Client: The target is a bacterial DUF6922 domain-containing protein, or possibly one domain of it: MQLSNTAFWDVDMAKMDEDQHADFIIARVFQYGLMSDIKAVIKHYDAQTINQALKNYRGLNRQTVNFAKVLGYL

The starting design is an antibody Fv: VH: DVHLQESGPGLVKPSQSLSLTCYVTGYSITRSYRWTWIRQFPGNKLEWMGYISYSGSTNYNPSLKNRISITRDTSKNQFFLKLNSVTAEDTASYYCAAGDYNIPIALEYWGQGTTLTVSS VL: QIVLTQSPAIMSASPGEKVTLTCSASSTIRFDLLYWYQQKPGSSPKLWIYSTSNLASGVPARFSGSGSGTSYSLTISSLEAEDGASYFCHQGGSYPYTFGGGTKLEIK

This is the structural model for those sequences.
């Protein structure tokens, strides 16, 4: 999965693991990512994984919550 | 809950290095978070100095160019600040702090702070 | 780097008054990642408001945050004596992560 650094300005992306850090990756991309990053996440993770990541994320902004609801993940 | 406590010498002579330790309890420094150093100058101005992440990656304020080093000892659950070639301008209260990646860069947990004076 | 300006440096108000503290940025704060800390004398700063408008745990509902782009505010709807403190803004969107100079709020 190829992601831009747009949502990850404050982390070392080389040390991110797609499985271990899935919740973090999903939430960051949905909040701060480019549309291409969002498409990559949706392609890579199943709907249940995305739902769990967004449901449990503290501090998810209102626009992201609304966006996720329109897409059916929340 | 996460608890942080600073320890250091209180007084350092000009041109020497300051060394501070942050003791962390209630949370493993390798589990998550950015383990951060902040200082507060006389007159209350705050400066973000840098952090060492849970994975050991560091990020430093460019104003502290090559003078700063942040390291850790994961077996003791401690992280450290070293600042070389200090001057009177480095006199400040020094805080260790940490925050969840959920709120980028924000600092939810703070130590009590320790005052460090640079004086002959 | 982004300079955060808080003016005035000292502000006085009486219990019951509405108080608004401001934070101006020299350029746009990415994703509105603007934070507020409360600090009382002899204590460390405490995260008070995060990401512009979210209250940290335990912060009274009389506090609110707002703003976007380069202009942000912390508002106290009805001031209480315990609200006397220094308030600092802090941005997390652009390296290096800078603080404002603070506003000391004094209770009359």
């Amino acid at each position: 999965m190829q992601l831009s650094n747009t949502a990850f300005w404050d982390v070392d992306m080389a040390k991110m693991d797609e499985d271990q850090h899935a919740d973090f990756i999903i939430a960051r991309v949905f909040q701060y990512g480019l549309m291409s990053d969002i498409k990559a996440v949706i392609k890579h993770y199943d709907a249940q994984t995305i739902n769990q990541a967004l449901k449990n994320y503290r501090g998810l902004n209102r626009q992201t919550v609304n966006f996720a609801k329109v897409l059916g993940y929340l | 809950d996460v608890h942080l406590q600073e320890s250091g010498p209180g007084l350092v002579k000009p041109s020497q290095s300051l060394s501070l330790t942050c003791y962390v309890t209630g949370y493993s420094i390798t589990r998550s978070y950015r383990w951060t150093w902040i200082r507060q100058f006389p007159g209350n101005k705050l400066e973000w100095m840098g952090y060492i992440s849970y994975s050991g990656s560091t990020n430093y304020n460019p104003s502290l160019k090559n003078r700063i080093s942040i390291t850790r000892d994961t077996s003791k659950n401690q992280f450290f600040l070293k600042l070389n070639s200090v001057t009177a301008e480095d006199t400040a209260s020094y805080y260790c702090a940490a925050g969840d990646y959920n709120i980028p860069i924000a600092l939810e947990y703070w130590g009590q702070g320790t005052t460090l004076t640079v004086s002959s | 780097q982004i300079v955060l300006t808080q003016s005035p440096a000292i502000m006085s108000a009486s219990p019951g008054e509405k108080v608004t503290l401001t934070c101006s940025a020299s350029s746009t704060i990415r994703f509105d990642l603007l934070y507020w800390y409360q600090q009382k004398p002899g204590s460390s700063p405490k995260l008070w408001i995060y990401s512009t408008s979210n209250l940290a745990s335990g912060v009274p509902a009389r506090f609110s945050g707002s703003g976007s782009g380069t202009s942000y505010s912390l508002t106290i709807s009805s001031l209480e004596a315990e609200d006397g403190a220094s308030y600092f803004c802090h941005q997390g969107g652009s390296y290096p992560y800078t603080f404002g100079g603070g506003t000391k709020l004094e209770i009359k």

Where does it sit?

Consultant: Target Trp9 and Tyr32 meet light chain (LC) Phe31 and Leu33 and heavy chain (HC) Pro104. Target Asp10 pairs with HC Arg34, while CDR-H2 reaches target Asp12 and Lys15. CDR-H3 also covers target Val11, Phe24, Arg28 and Tyr57. Numbering is sequential along each chain, and residues without HC or LC belong to the target. All structures and changes in binding here come from computation, not experiment.

Client: What does LC p.Gly93Lys do in CDR-L3?

Consultant: Predicted affinity rises, making this the working design. The glycine hardly reaches Trp9, whereas lysine lies against it. HC Ser55 gains a hydrogen bond to Asp12 and LC Leu33 reaches Tyr32, although backbone hydrogen bonds to Asp10 and Thr6 disappear. With so much shifting, the tryptophan contact may be only part of the reason.

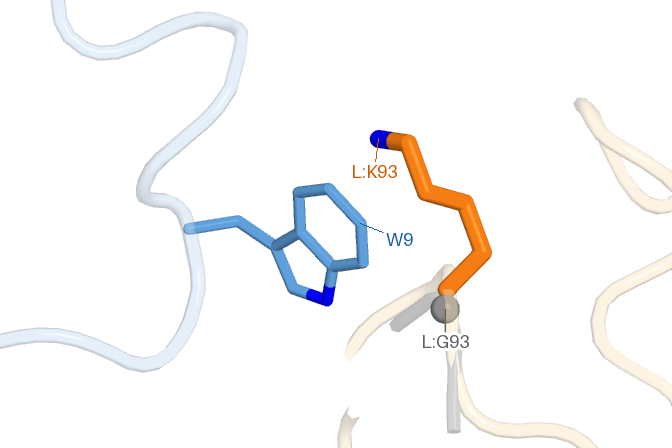
LC p.Gly93Lys beside Trp9, with the old side chain gray, the new one orange and target residues blue. Throughout, dashed lines are the polar contacts of just the one model drawn; the discussion ignores those that don't recur across predictions.

Client: And HC p.Tyr101Asn, in CDR-H3?

Consultant: It scores below the working design. Asparagine keeps the Phe24 contact and the backbone hydrogen bond to Arg28 but loses Val11. HC Tyr51 regains its bond to the Asp10 backbone, yet the small polar side chain probably covers this hydrophobic patch less well than tyrosine.

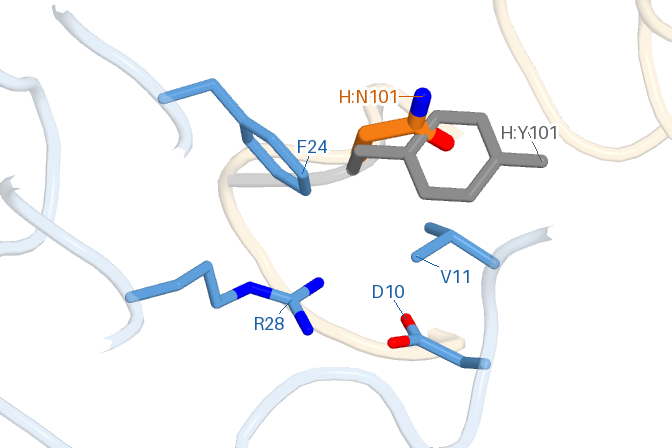
HC p.Tyr101Asn with Asp10, Val11, Phe24 and Arg28.

Client: What about HC p.Tyr101Trp?

Consultant: Predicted affinity falls sharply. Tryptophan retains the tyrosine's contacts and adds Asp10, but HC Arg34 stops packing against Asp10 and HC Ser55 loses its bond to Asp12. The larger ring may crowd its neighbors, so tyrosine stays.

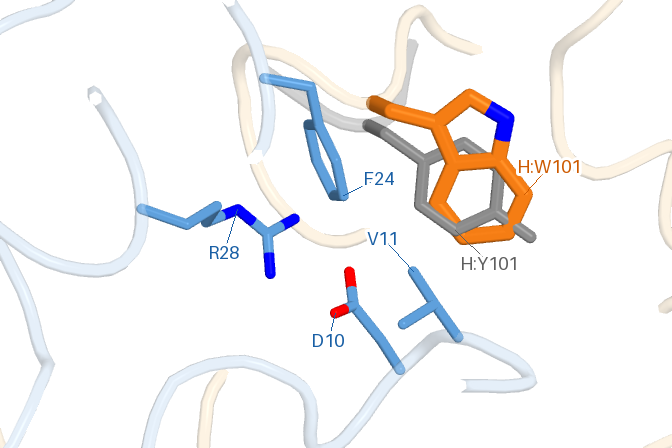
HC p.Tyr101Trp with Asp10, Val11, Phe24 and Arg28.

Client: How does HC p.Arg34Leu + HC p.Ser55Tyr + HC p.Asn102Tyr + LC p.Lys93Tyr fare?

Consultant: It is far inferior by the score. The original residues meet Asp10, Asp12 and Lys15, Tyr57, and Trp9, respectively. The candidate has no reliable pose, so its contacts are unknown and no single mutation can be blamed.

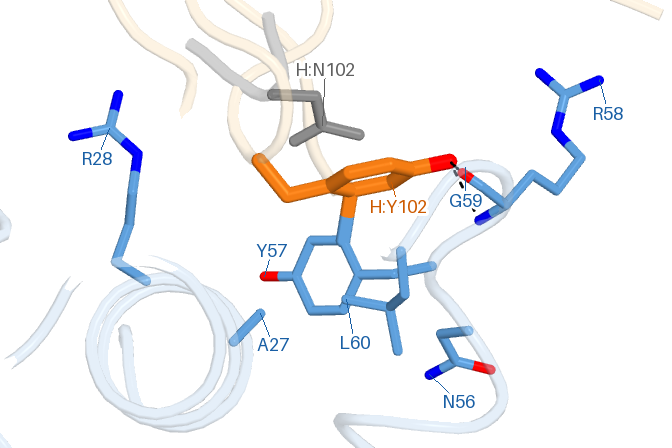
HC p.Asn102Tyr amid target residues including Arg28, Tyr57 and Arg58.

Client: Take HC p.Arg34Lys + HC p.Asn102Ser + HC p.Pro104Gly + LC p.Leu33Ser.

Consultant: That is predicted to destabilize the complex greatly, and its placement is uncertain. Lysine keeps the charge facing Asp10, but the other mutations shrink side chains resting on Tyr57, Trp9 and Tyr32. Lost packing is a plausible, unconfirmed cause.

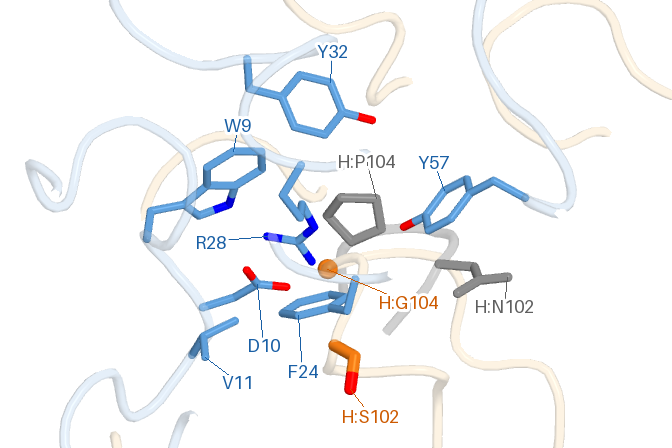
HC p.Pro104Gly and HC p.Asn102Ser laid onto the working design's pose, near Trp9, Arg28, Tyr32 and Tyr57.

Client: What happens with LC p.Leu33Ile, in CDR-L1?

Consultant: Predicted affinity is essentially unchanged, and leucine stays. Its isomer touches the same Trp9 and Tyr32. Nearby changes seem to cancel: HC Arg34 bonds to the Asp10 backbone and LC Phe31 reaches Trp9, while HC Pro104 loses Tyr32, LC Tyr97 loses Trp9 and HC Ser55 loses Asp12.

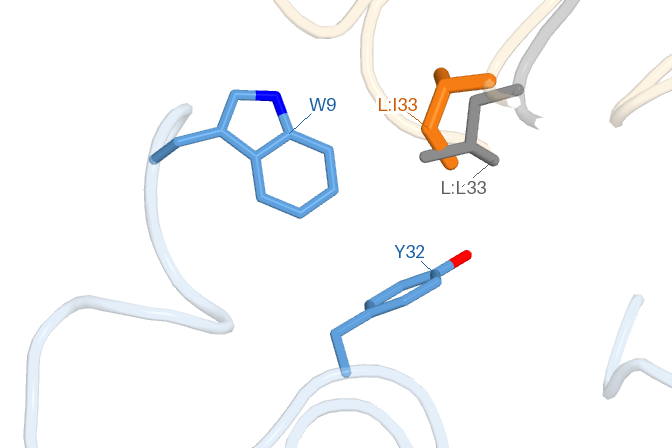
LC p.Leu33Ile beside Trp9 and Tyr32.

Client: And HC p.Arg34Tyr + HC p.Tyr54Phe + HC p.Glu108Asp + LC p.Phe31Glu?

Consultant: This candidate scores far below the working design, with no dependable pose. It removes the charge paired with Asp10, alters a ring grazing Lys15 and shortens the acid paired with Arg58. It also swaps the ring against Tyr32 for a carboxylate, which may suit that aromatic surface poorly, though the effects cannot be separated.

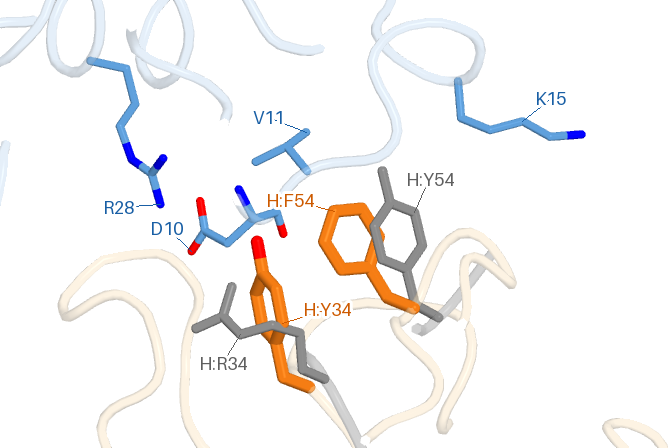
HC p.Arg34Tyr and HC p.Tyr54Phe laid onto the working design's pose, near Asp10, Val11, Lys15 and Arg28.

Client: What about LC p.Gly92Asp alone?

Consultant: Predicted affinity drops steeply. This CDR-L3 glycine hydrogen-bonds to Trp9 through its backbone, and with aspartate no convincing pose emerges. The loop may need glycine's small size or backbone freedom to present that bond.

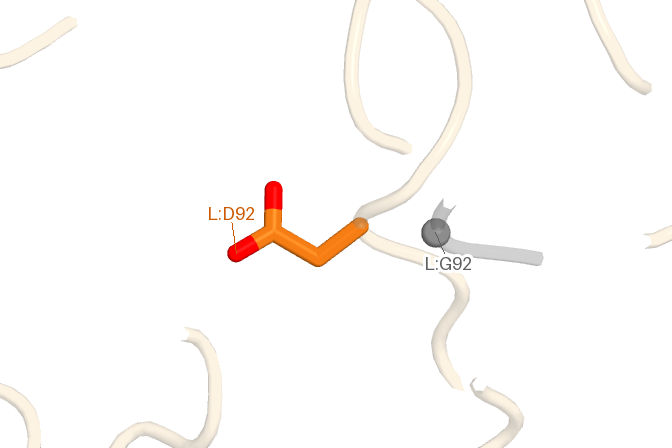
LC p.Gly92Asp, with no target residue close enough to be drawn.

Client: How does HC p.Arg34Gln + HC p.Asn102Glu + LC p.Phe31Arg + LC p.Leu33Ala compare?

Consultant: By the score it is much inferior, and its binding mode is unresolved. The residues facing Asp10 and Tyr57 change charge, while CDR-L1 gives up hydrophobic side chains on Trp9 and Tyr32. That could weaken the aromatic packing, but no mutation is isolated.

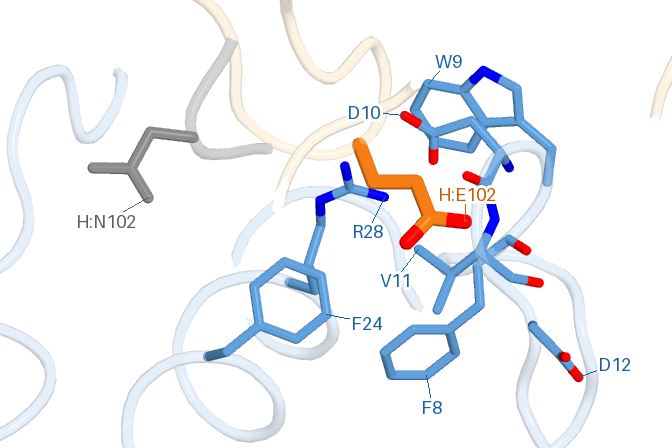
HC p.Asn102Glu laid onto the working design's pose, with target residues including Trp9, Asp10, Phe24 and Arg28.

Client: Consider HC p.Asn102Met + LC p.Phe31Tyr + LC p.Gly92Ile + LC p.Lys93Arg.

Consultant: It is predicted to destabilize the complex severely. The replaced residues touch Tyr57, Tyr32 and Trp9, and no trustworthy pose shows what their successors do. Losing LC Gly92 is a reasonable suspect given the aspartate result, although the others may contribute.

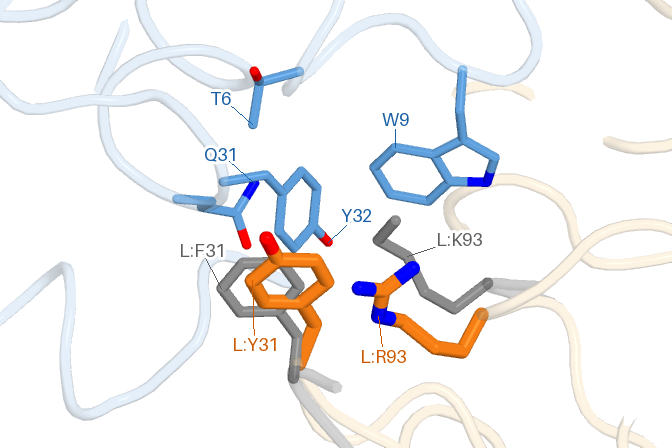
LC p.Phe31Tyr and LC p.Lys93Arg laid onto the working design's pose, near Thr6, Trp9, Gln31 and Tyr32.

Client: And HC p.Tyr51Glu + HC p.Asn102Leu + LC p.Phe31Trp + LC p.Lys93Thr?

Consultant: That scores well below the working design, again without a settled pose. Glutamate brings a negative charge near Asp10, which the tyrosine only brushes, and the partners of Tyr57, Tyr32 and Trp9 all change shape. Repulsion or poor fit could be responsible.

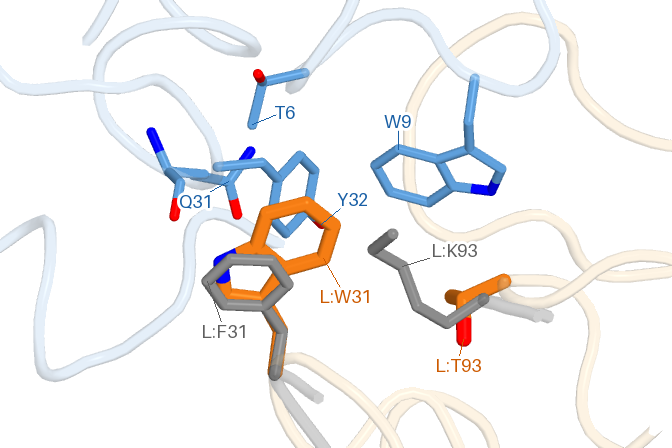
LC p.Phe31Trp and LC p.Lys93Thr laid onto the working design's pose, near Thr6, Trp9, Gln31 and Tyr32.

Client: What of HC p.Arg34Asn + HC p.Ser55Tyr + HC p.Glu108Asp + LC p.Arg30Gln?

Consultant: Predicted affinity rises, and this becomes the working design. In CDR-H1, HC Asn34 trades the Asp10 salt bridge for a hydrogen bond to that residue's backbone, also removing a positive charge near Arg28. In CDR-H2, HC Tyr55 bonds to the Asp12 backbone and lies against Asp12 and Lys15, where serine offered less surface, though HC Ser57 loses its Asp12 bond.

HC Asp108 keeps the Arg58 salt bridge, HC Asn102 now touches Arg58, and LC position 30 has no lasting contact either way. Less repulsion and broader packing may both help, but the credit belongs to the set.

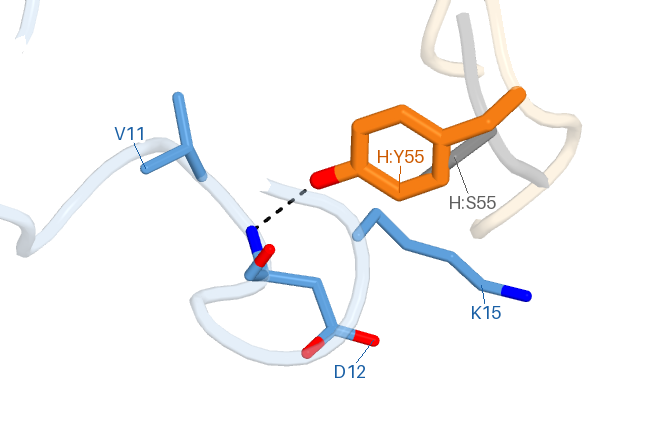
HC p.Ser55Tyr beside Val11, Asp12 and Lys15.

Client: What does HC p.Asn102Gln do?

Consultant: It is predicted to stabilize the complex and is carried forward into the working design. Glutamine still rests on Tyr57 and Arg58, and its extra methylene apparently lets the amide hydrogen-bond to the Arg58 backbone. Neighboring HC Ile103 also settles against Arg58.

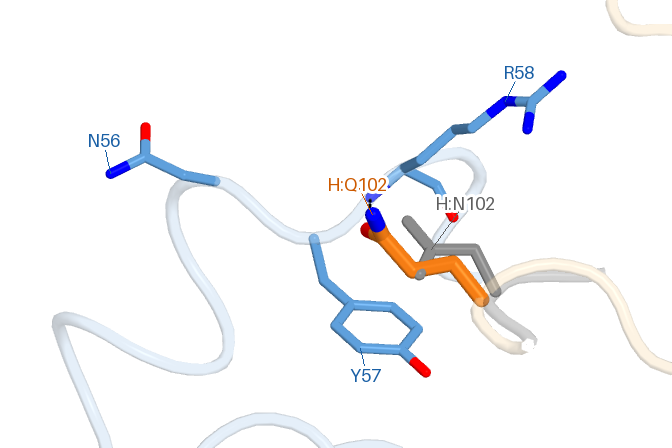
HC p.Asn102Gln with Asn56, Tyr57 and Arg58.

Client: How about LC p.Lys93Met?

Consultant: Predicted affinity falls a long way. Both side chains pack against Trp9, so the contacts do not explain it. Lysine's positive charge may matter, perhaps through attraction to the aromatic ring or the acidic residues nearby.

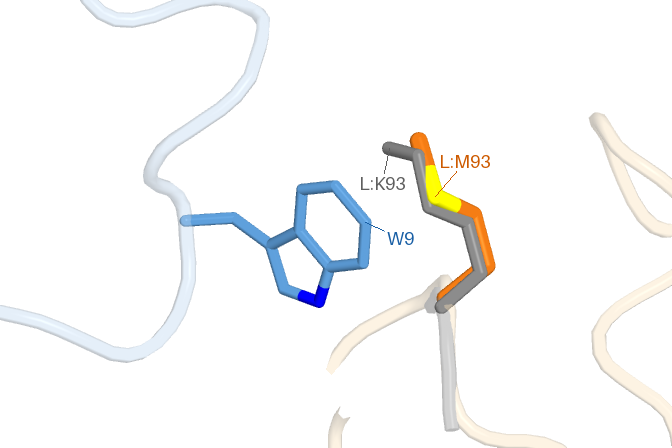
LC p.Lys93Met beside Trp9.

Client: And HC p.Asn34Leu?

Consultant: It is inferior by the score. Leucine is similar in size but cannot make asparagine's hydrogen bond to the Asp10 backbone, and it scarcely touches that residue. The position seems to prefer a polar group.

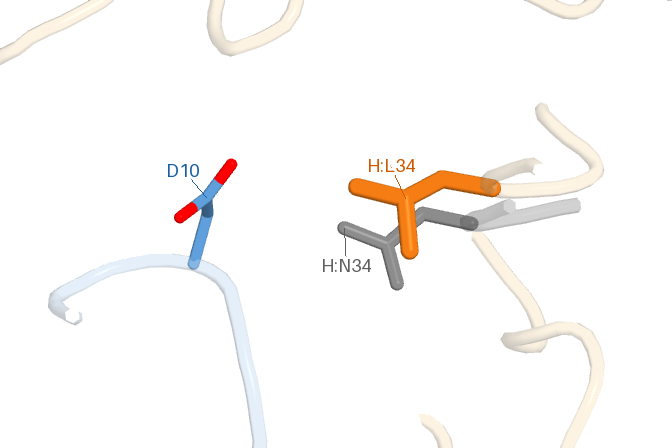
HC p.Asn34Leu beside Asp10.

Client: What happens with LC p.Leu33Met?

Consultant: It scores far below the working design, despite still touching Trp9 and Tyr32. HC Pro104 loses Tyr32, but that also happens with isoleucine at no evident cost, so the contacts leave the drop unexplained. A compact, branched side chain may fit better than a flexible one.

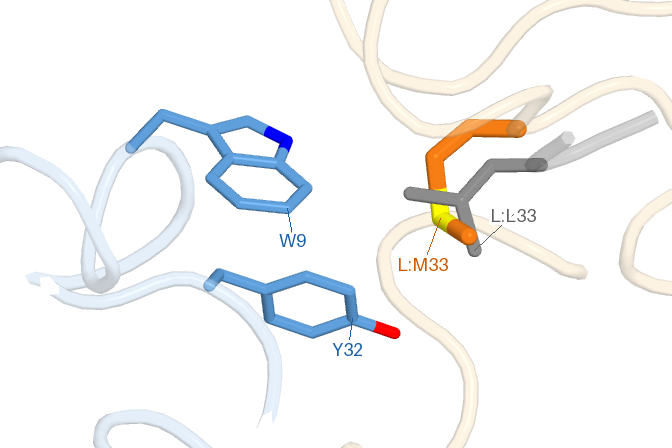
LC p.Leu33Met beside Trp9 and Tyr32.

Client: And HC p.Pro104Gly on its own?

Consultant: This is predicted to destabilize the complex strongly. Proline nestles against Trp9, Arg28 and Tyr32, whereas glycine only skims Asp10 and Arg28, and LC Leu33 loses Tyr32 too. The ring probably both fills this space and stiffens CDR-H3.

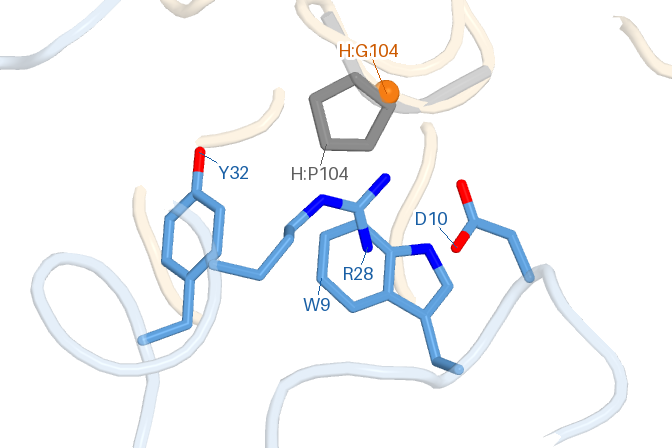
HC p.Pro104Gly with Trp9, Asp10, Arg28 and Tyr32.

Client: Which design is best overall?

Consultant: The one carrying HC p.Arg34Asn + HC p.Ser55Tyr + HC p.Asn102Gln + HC p.Glu108Asp + LC p.Arg30Gln + LC p.Gly93Lys. Its predicted affinity is far above the starting design's, and its interface is confidently modelled. Its sequence is: VH: DVHLQESGPGLVKPSQSLSLTCYVTGYSITRSYNWTWIRQFPGNKLEWMGYISYYGSTNYNPSLKNRISITRDTSKNQFFLKLNSVTAEDTASYYCAAGDYQIPIALDYWGQGTTLTVSS VL: QIVLTQSPAIMSASPGEKVTLTCSASSTIQFDLLYWYQQKPGSSPKLWIYSTSNLASGVPARFSGSGSGTSYSLTISSLEAEDGASYFCHQGKSYPYTFGGGTKLEIK

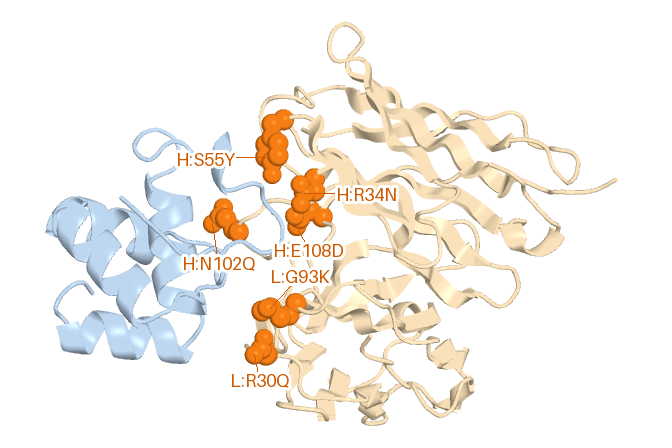
The whole final complex, with the target pale blue, the binder pale orange and side chains that differ from the start as orange spheres.

Client: So what does this target want from a binder?

Consultant: The predictions favor close packing around Trp9 and Tyr32, with proline at HC 104, leucine or isoleucine at LC 33, glycine at LC 92 and lysine at LC 93, supported by LC Phe31 and LC Tyr97. Over Val11 and Phe24, they favor tyrosine at HC 101.

At the polar edges, they favor hydrogen bonds to the target's backbone: HC Asn34 and HC Tyr51 to Asp10, HC Gln102 to Arg58, and HC Tyr55 to Asp12, though that tyrosine's own contribution is never isolated. Arg58 also pairs with the acids HC Asp100 and HC Asp108 and rests against HC Ile103 and framework LC Tyr50.

They argue against asparagine or tryptophan at HC 101, leucine at HC 34, methionine at LC 33 or LC 93, and giving up HC Pro104 or LC Gly92. Changing several contact residues together is also risky, since most such candidates lose a credible pose.